# Side-chain replacements in an antibody Fv designed against an olive RAD23c-like protein

The target was a sequence from the ubiquitin receptor RAD23c-like of olive (Olea europaea subsp. europaea), possibly a single domain of that protein. The site lay mostly on loops, with small contributions from a strand and a helix.

Target sequence: MKIFVKTLKGTHFEIEVKPEDKVVDVKKAIETSQGSDVYPAAQQMLMHQDKVLKDGTRLGENNVAENSFVVVMLKTVKVVCC

Starting Fv: VH: EVQLQESGPGLVKPSQSLSLTCTVTGYSITSGGNWNWLRQLPGNKLEWMGYIDSDGDIVYNPSLKRRISITRDTSKNQFFLQLNSVTTEDTATYYCARERTKGNVYLDYWGQGTSVTVSS VL: DIQMTQTTSSLSASLGDRVTISCRASQDIFKNLNWYQQKPDGTVKLLIYYAKSLYSGVPSRFSGSGSGTDYSLTISNLDQDDIATYFCQQDLEDPLTFGGGTKLEIK

Predicted complex (target, then binder):
Amino acid sequence: MKIFVKTLKGTHFEIEVKPEDKVVDVKKAIETSQGSDVYPAAQQMLMHQDKVLKDGTRLGENNVAENSFVVVMLKTVKVVCC
Amino acid sequence: EVQLQESGPGLVKPSQSLSLTCTVTGYSITSGGNWNWLRQLPGNKLEWMGYIDSDGDIVYNPSLKRRISITRDTSKNQFFLQLNSVTTEDTATYYCARERTKGNVYLDYWGQGTSVTVSS
Amino acid sequence: DIQMTQTTSSLSASLGDRVTISCRASQDIFKNLNWYQQKPDGTVKLLIYYAKSLYSGVPSRFSGSGSGTDYSLTISNLDQDDIATYFCQQDLEDPLTFGGGTKLEIK
């Protein structure tokens, strides 16, 4: 199924996923698609309907369906010391 | 009603392996949820150890990942904990618990707990 | 790892009292906070999930509050059955982590 990943800048991109996919693997797919320097999987937070999607759950368990919007943001930006 | 019960030896010698069984009744471990092991160390210190999910996928606490193994037998509706190379610091009460993953996430059914002492 | 801190390790209160148990996370956990009751016999039960939602069968005198890093459990009209240790637990990310517990005694 196709879903839309929205950024905090108001842009979006599409990814192909399955309802049985784990959230942790969707984060890896976003990293692969967008680059580890832009969306490192370990720093991603995904939200659907204003709730954080948990790594150990599946998209279908979170009511993510065809053409759903999922918001991506980064938890923290690690700054290499000055 | 979903029930979980831990079983296994209450005494284990240092350097040996600790092995526990969680027997689940009233719900199939393949029908959903994450099937967790936890332990309570001295001083009320609850530690999540890891889980096996309904598809057989496993996640471990990184602090234990070199020593821990979680497996299951779906025909008996059981899942298992093995902790290798134990020390006296592994003395704890061990719990198994179901983690609900549909909608909200929480540990809604717990076993009664089983005491394990690591001593020579 | 997200650390959960319950600074009060024990409380003593009277029947009918209202008590509040505090829990602090080392980072924002976005209300991904559960409360558990451990009875003296070791039995563990879920009370509150997602910071404020009452689990099925739990008396309404239990309530949860908080956001960000600061959360609390309130027990109103204390009853003898409330003698227990109360744990907060975050489920934002693995590893799941628990507070150190707050033991409630009735004097």

Every structure and binding outcome described here was computed, and none was measured. Binder residues carry the prefix VH or VL and are numbered sequentially along each chain, and residues without a prefix belong to the target. Each variant was built on, and compared with, the best design so far, called the template.

## VH D55W

With VH D55W, the binder was predicted to bind the target less tightly. VH Asp55, in CDR-H2, had formed a salt bridge with Arg58. The tryptophan instead lay against Glu20 and Arg58, while VL Tyr50 lost its contact with Lys51. The new packing apparently did not repay these losses, and the starting design remained the template.

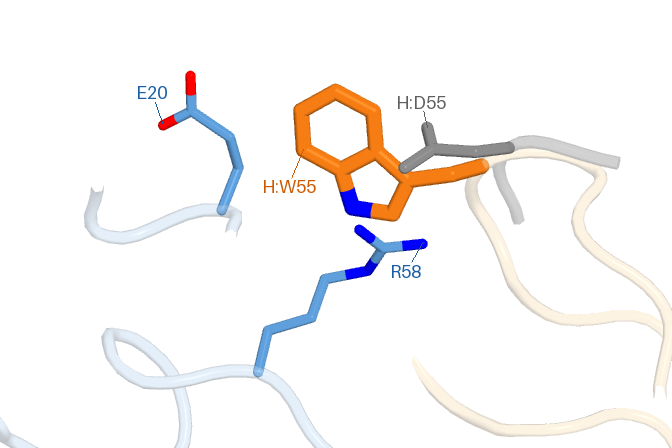
VH D55W beside Glu20 and Arg58, with the old side chain in gray, the new one in orange and target residues in blue. Here and below, any dashes link polar atoms that lie close in one sampled model; only those that persist from model to model count as bonds in the text.

## VL F30Y

Predicted binding with VL F30Y worsened sharply. VL Phe30, in CDR-L1, had rested against Met45, and the variant could not be placed reliably on the target. Tyrosine adds only a hydroxyl, which may have been costly to accommodate beside a nonpolar surface.

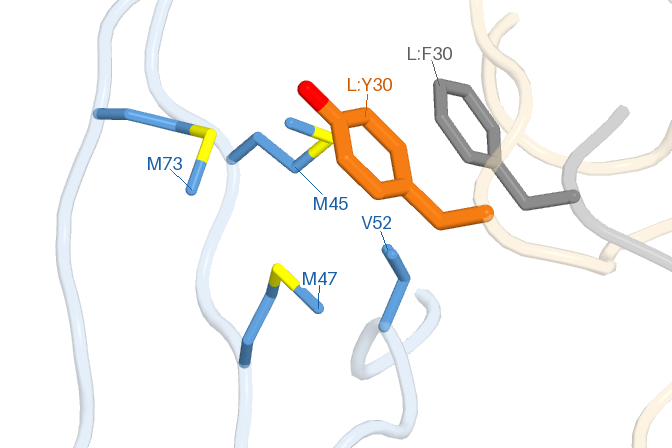
VL F30Y with Met45, Met47, Val52 and Met73.

## VH D55W + VH V105T

The complex with VH D55W + VH V105T was modelled as tighter than that of the template. VH Trp55 again traded the salt bridge for packing against Glu20 and Arg58. In CDR-H3, VH Val105 had only grazed Lys54 and Thr57, whereas the similarly shaped threonine packed against Lys54 and hydrogen-bonded to it. VL Phe30 also gained contact with Val52.

Because the tryptophan alone had been unfavorable, the gain pointed to the threonine, probably through its hydroxyl. Both replacements were carried forward.

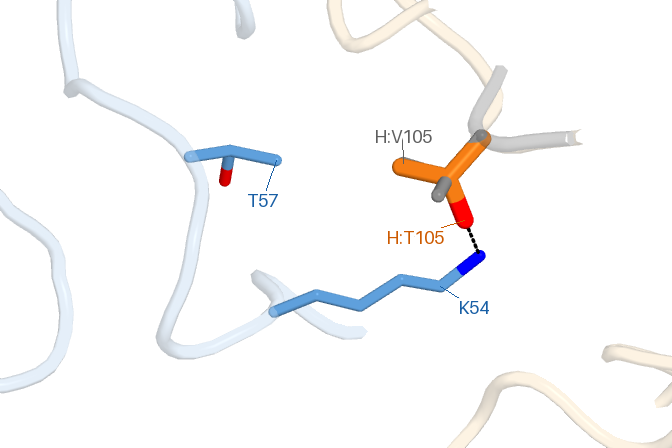
VH V105T with Lys54 and Thr57.

## VH T101Y + VL F30Y

Set against the template, VH T101Y + VL F30Y was a far weaker predicted binder. VH Thr101, in CDR-H3, had touched Thr57 and hydrogen-bonded to Glu61, while VL Phe30 had covered Met45 and Val52. No dependable binding geometry emerged. Since VL F30Y had already been damaging alone, the effect of the bulky ring at VH 101 could not be separated.

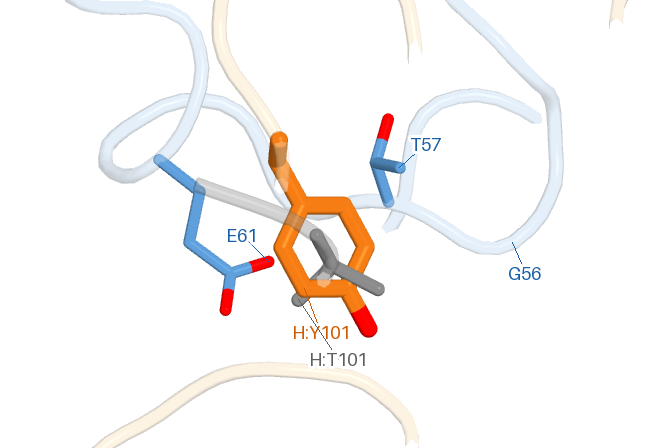
VH T101Y with Gly56, Thr57 and Glu61.

## VH N104D + VL E93K

The computed change in binding for VH N104D + VL E93K was a large decrease. VH Asn104, in CDR-H3, had hydrogen-bonded to Lys51, and VL Glu93, in CDR-L3, had formed a salt bridge with Lys75. The variant's position was uncertain, but a lysine facing Lys75 could have turned attraction into repulsion.

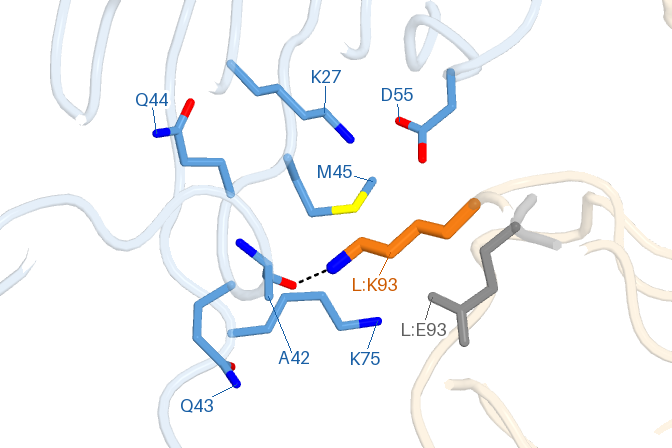
VL E93K with nearby target residues, including Met45 and Lys75.

## VH N104Q

With VH N104Q, predicted binding suffered greatly. Glutamine retained the amide with which VH Asn104 had bonded to Lys51, but on a side chain one methylene longer. The extra reach may have misplaced that group, although the model was too uncertain to show this.

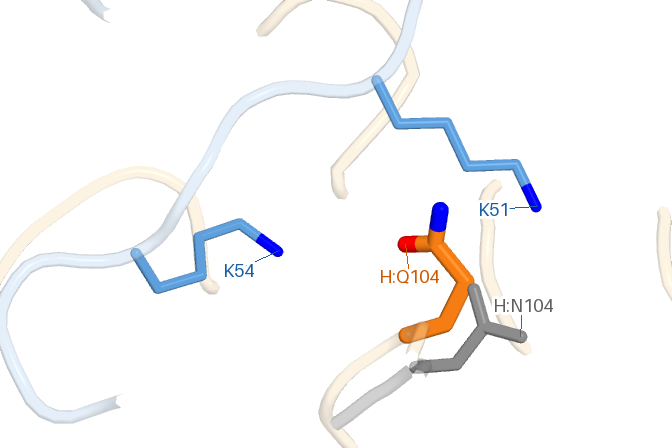
VH N104Q with Lys51 and Lys54.

## VH N104D

With VH N104D alone, the binder was predicted to hold the target more tightly. The hydrogen bond to Lys51 became a salt bridge, presumably because aspartate added a complementary charge while keeping the length of asparagine. This result also implicated VL E93K in the earlier paired loss. VH Asp104 entered the template.

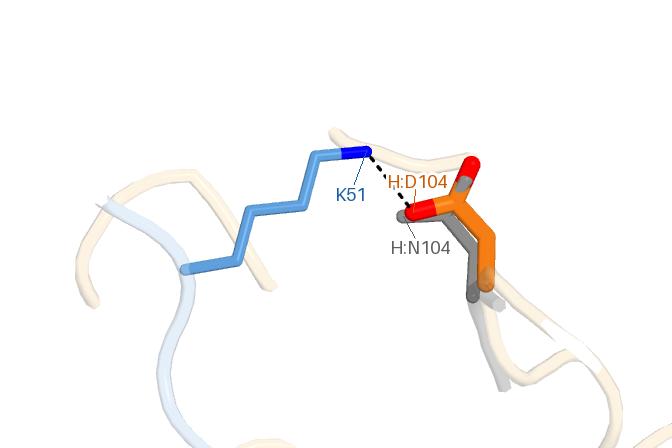
VH N104D with Lys51.

## VH T105N + VL Y50A

Modelled binding with VH T105N + VL Y50A worsened markedly. VH Asn105 still lay against Lys54 but lacked the threonine's hydrogen bond. In CDR-L2, alanine kept no stable contact where VL Tyr50 had supported Lys51, and the salt bridge from VL Asp91 to Lys54 also disappeared. Both lysines thus lost partners, a plausible cause that could not be assigned to either replacement alone.

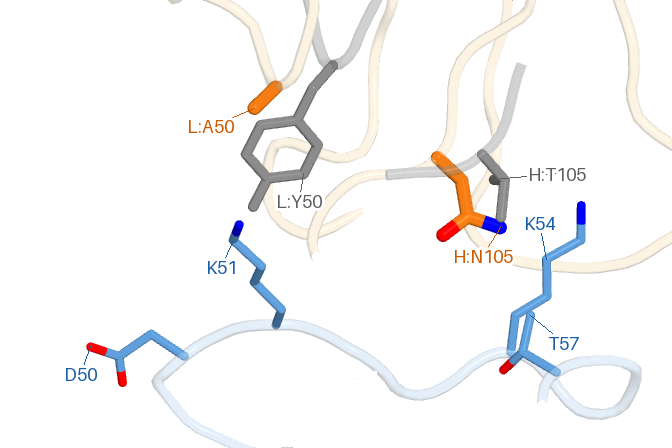
VH T105N + VL Y50A with Asp50, Lys51, Lys54 and Thr57.

## VH N34E + VH D104G

The complex with VH N34E + VH D104G was predicted to be much looser than that of the template. VH Asn34, in CDR-H1, had originally hydrogen-bonded to the Gly56 backbone but by now only brushed that residue. The variant had no well-defined placement. Glycine removed the carboxylate that paired with Lys51, and glutamate may have introduced a poorly compensated charge near Gly56.

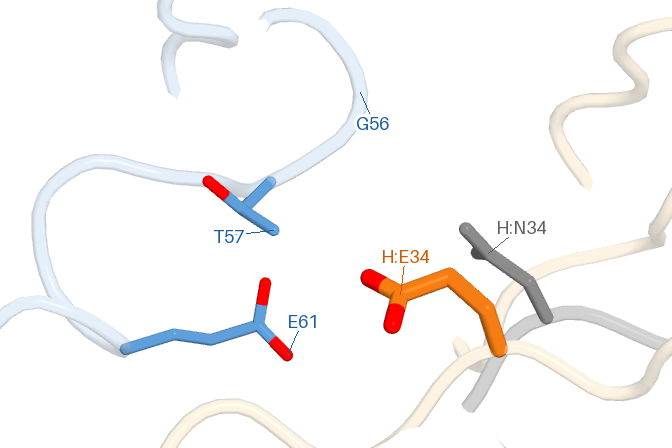
VH N34E with Gly56, Thr57 and Glu61.

## VL Y50R + VL L92P

Relative to the template, VL Y50R + VL L92P was computed to be a much weaker binder. VL Tyr50 had packed against Lys51, and VL Leu92, in CDR-L3, against Val52. The new contacts could not be established. Arginine may have repelled Lys51, and proline may have distorted its own loop.

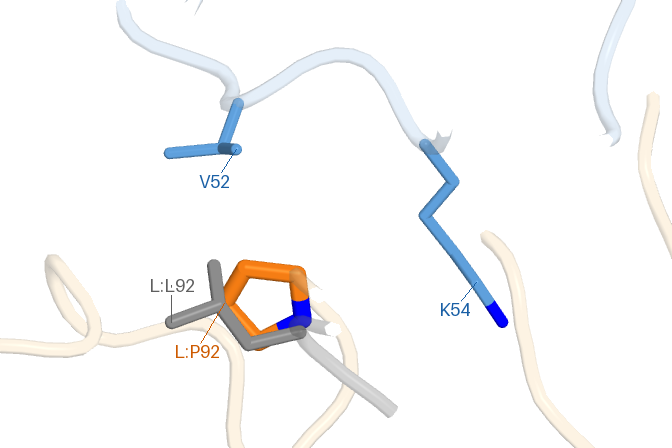
VL L92P with Val52 and Lys54.

## VH T101P + VL F30W

For VH T101P + VL F30W, the predicted change was a steep fall in binding. Proline gave up the packing on Thr57 and the hydrogen bond to Glu61, which it scarcely reached. The tryptophan kept Met45 and Val52 and added Met47 and Met73, while VH Asp57 gained contact with Lys22. Broader hydrophobic contact was therefore not enough. The lost hydrogen bond, a constrained CDR-H3 backbone or the larger ring could each have contributed.

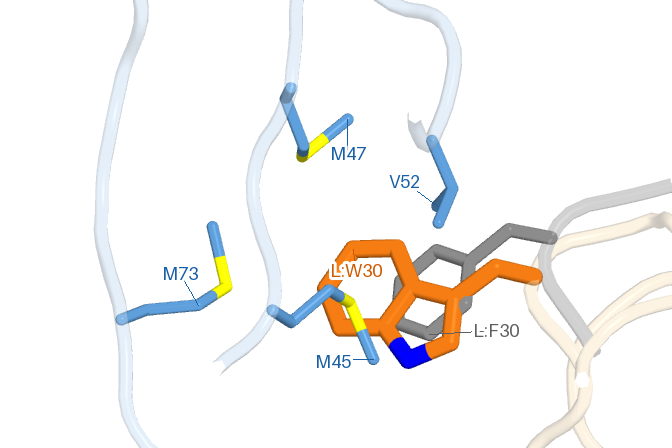
VL F30W with Met45, Met47, Val52 and Met73.

## VH N34F + VL L92I

With VH N34F + VL L92I, predicted binding improved. Where VH Asn34 had made marginal contact with Gly56, phenylalanine packed against both Gly56 and Thr57. VL Ile92 retained the leucine's contact with Val52, and VH Asp57 came to rest against Lys22.

Glycine leaves its backbone accessible to a flat ring, which made VH Phe34 a plausible source of the gain, although neither replacement was tested alone. Both joined the template.

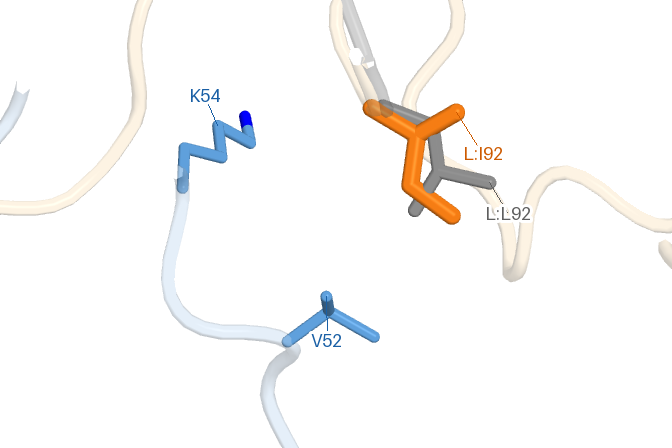
VL L92I with Val52 and Lys54.

## VH W55D + VH T101Y

With VH W55D + VH T101Y, the binder was expected to bind far less tightly. The pair removed the tryptophan lying on Glu20 and Arg58 and the threonine bonded to Glu61, and no trustworthy complex resulted. Aspartate at VH 55 had been tolerated in the starting design, so the tyrosine was the likelier, though unproven, cause.

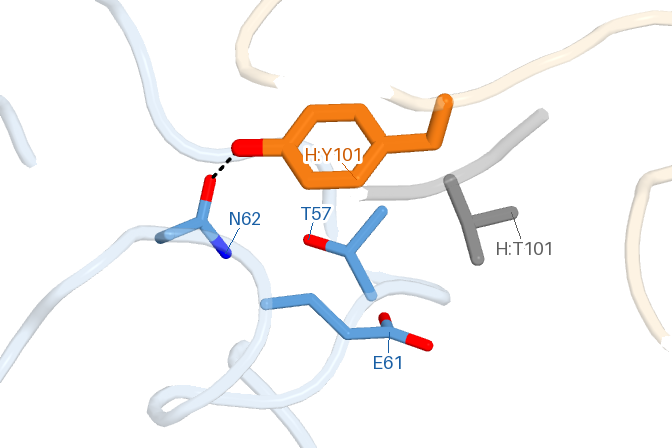
VH T101Y with Thr57, Glu61 and Asn62.

## VH D104G + VL F30S

Computed binding with VH D104G + VL F30S deteriorated severely. Glycine could not maintain the salt bridge to Lys51, and the small, polar serine offered little to replace a ring against Met45 and Val52. The binding mode was unresolved, and either loss may have been responsible.

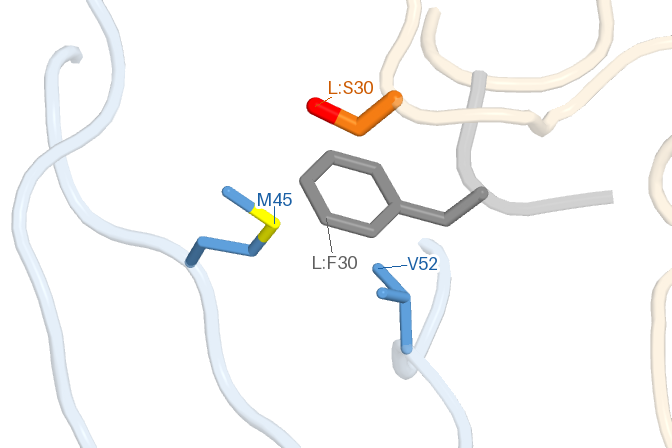
VL F30S with Met45 and Val52.

## VL D91Y

The complex with VL D91Y was modelled as less tight than that of the template. VL Asp91, in CDR-L3, had formed a salt bridge with Lys54, which the tyrosine hardly touched. VH Glu99 formed a new salt bridge with that lysine, but VH Thr105 and VL Asn32 lost their hydrogen bonds to it. A substitute charge partner apparently could not make up for the disrupted network.

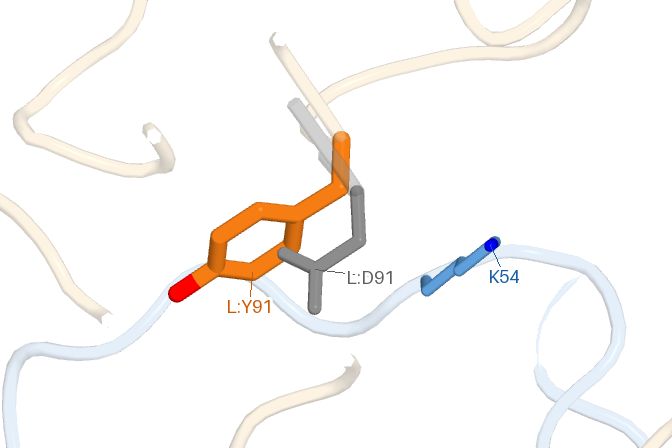
VL D91Y with Lys54.

## VH Y51S + VH D53V

Compared with the template, VH Y51S + VH D53V was a far weaker binder in the prediction. In CDR-H2, VH Tyr51 had lightly touched Gly56, and VH Asp53 had formed a salt bridge with Arg58. The variant could not be positioned with confidence. Valine cannot pair with a charge, and losing the tyrosine ring may also have left the loop less supported.

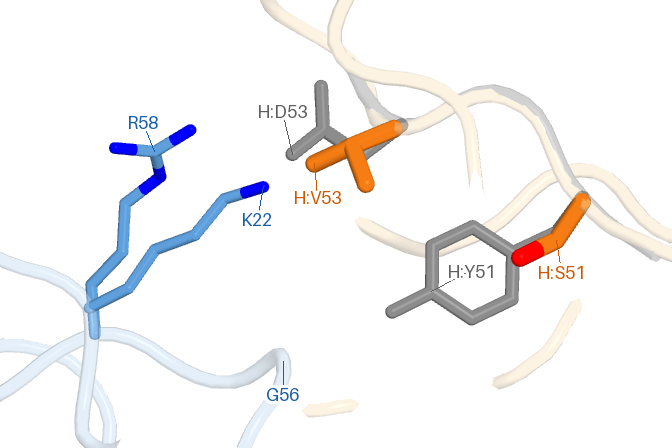
VH Y51S + VH D53V laid onto the template's pose, with Lys22, Gly56 and Arg58.

## VH T105G + VL F30L

The predicted effect of VH T105G + VL F30L was a large drop in binding. Glycine removed the side chain that had packed against and hydrogen-bonded to Lys54. Leucine remained hydrophobic but may have covered Met45 and Val52 less well than phenylalanine. Without a reliable structure, these explanations remained tentative.

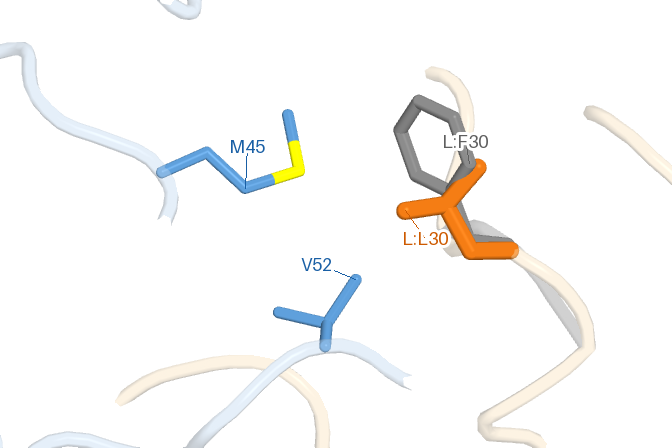
VL F30L laid onto the template's pose, with Met45 and Val52.

## The final design and the target's preferences

The best design carried VH N34F + VH D55W + VH N104D + VH V105T + VL L92I. It was predicted to bind far better than the starting Fv, and its interface was modelled with confidence.

Final Fv: VH: EVQLQESGPGLVKPSQSLSLTCTVTGYSITSGGFWNWLRQLPGNKLEWMGYIDSWGDIVYNPSLKRRISITRDTSKNQFFLQLNSVTTEDTATYYCARERTKGDTYLDYWGQGTSVTVSS VL: DIQMTQTTSSLSASLGDRVTISCRASQDIFKNLNWYQQKPDGTVKLLIYYAKSLYSGVPSRFSGSGSGTDYSLTISNLDQDDIATYFCQQDIEDPLTFGGGTKLEIK

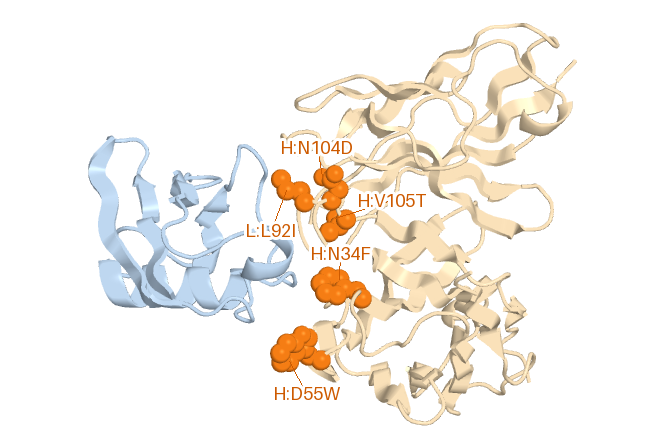
The final complex, with the target in pale blue, the binder in pale orange and side chains that differ from the start as orange spheres.

The predictions favored short acidic and polar side chains around the target's basic residues. Lys54 was held by VL Asp91, VL Asn32 and VH Thr105. Lys51 paired with VH Asp104 and lay against VL Tyr50. Arg58 formed salt bridges with VH Asp53 and VH Asp57, the latter also engaging Lys22. On the helix, Glu61 hydrogen-bonded to VH Thr101 and, backbone to backbone, to VH Gly103.

Around these polar contacts, the favored design placed VL Phe30 on Met45 and Val52, VL Ile92 on Val52, and VH Phe34 over Gly56 and Thr57. VH Trp55 covered Glu20 and Arg58 but was never shown to be beneficial in itself.

The predictions argued most directly against tyrosine at VL 30 or VL 91 and glutamine at VH 104. By inference they also disfavored lysine at VL 93, although the original salt bridge there was not among the final contacts. Glycine or proline at contact positions and tyrosine at VH 101 appeared only in unfavorable pairs, so the case against each was less direct. Overall, the models favored matching charge and side-chain length, and adding packing only where the polar network stayed intact.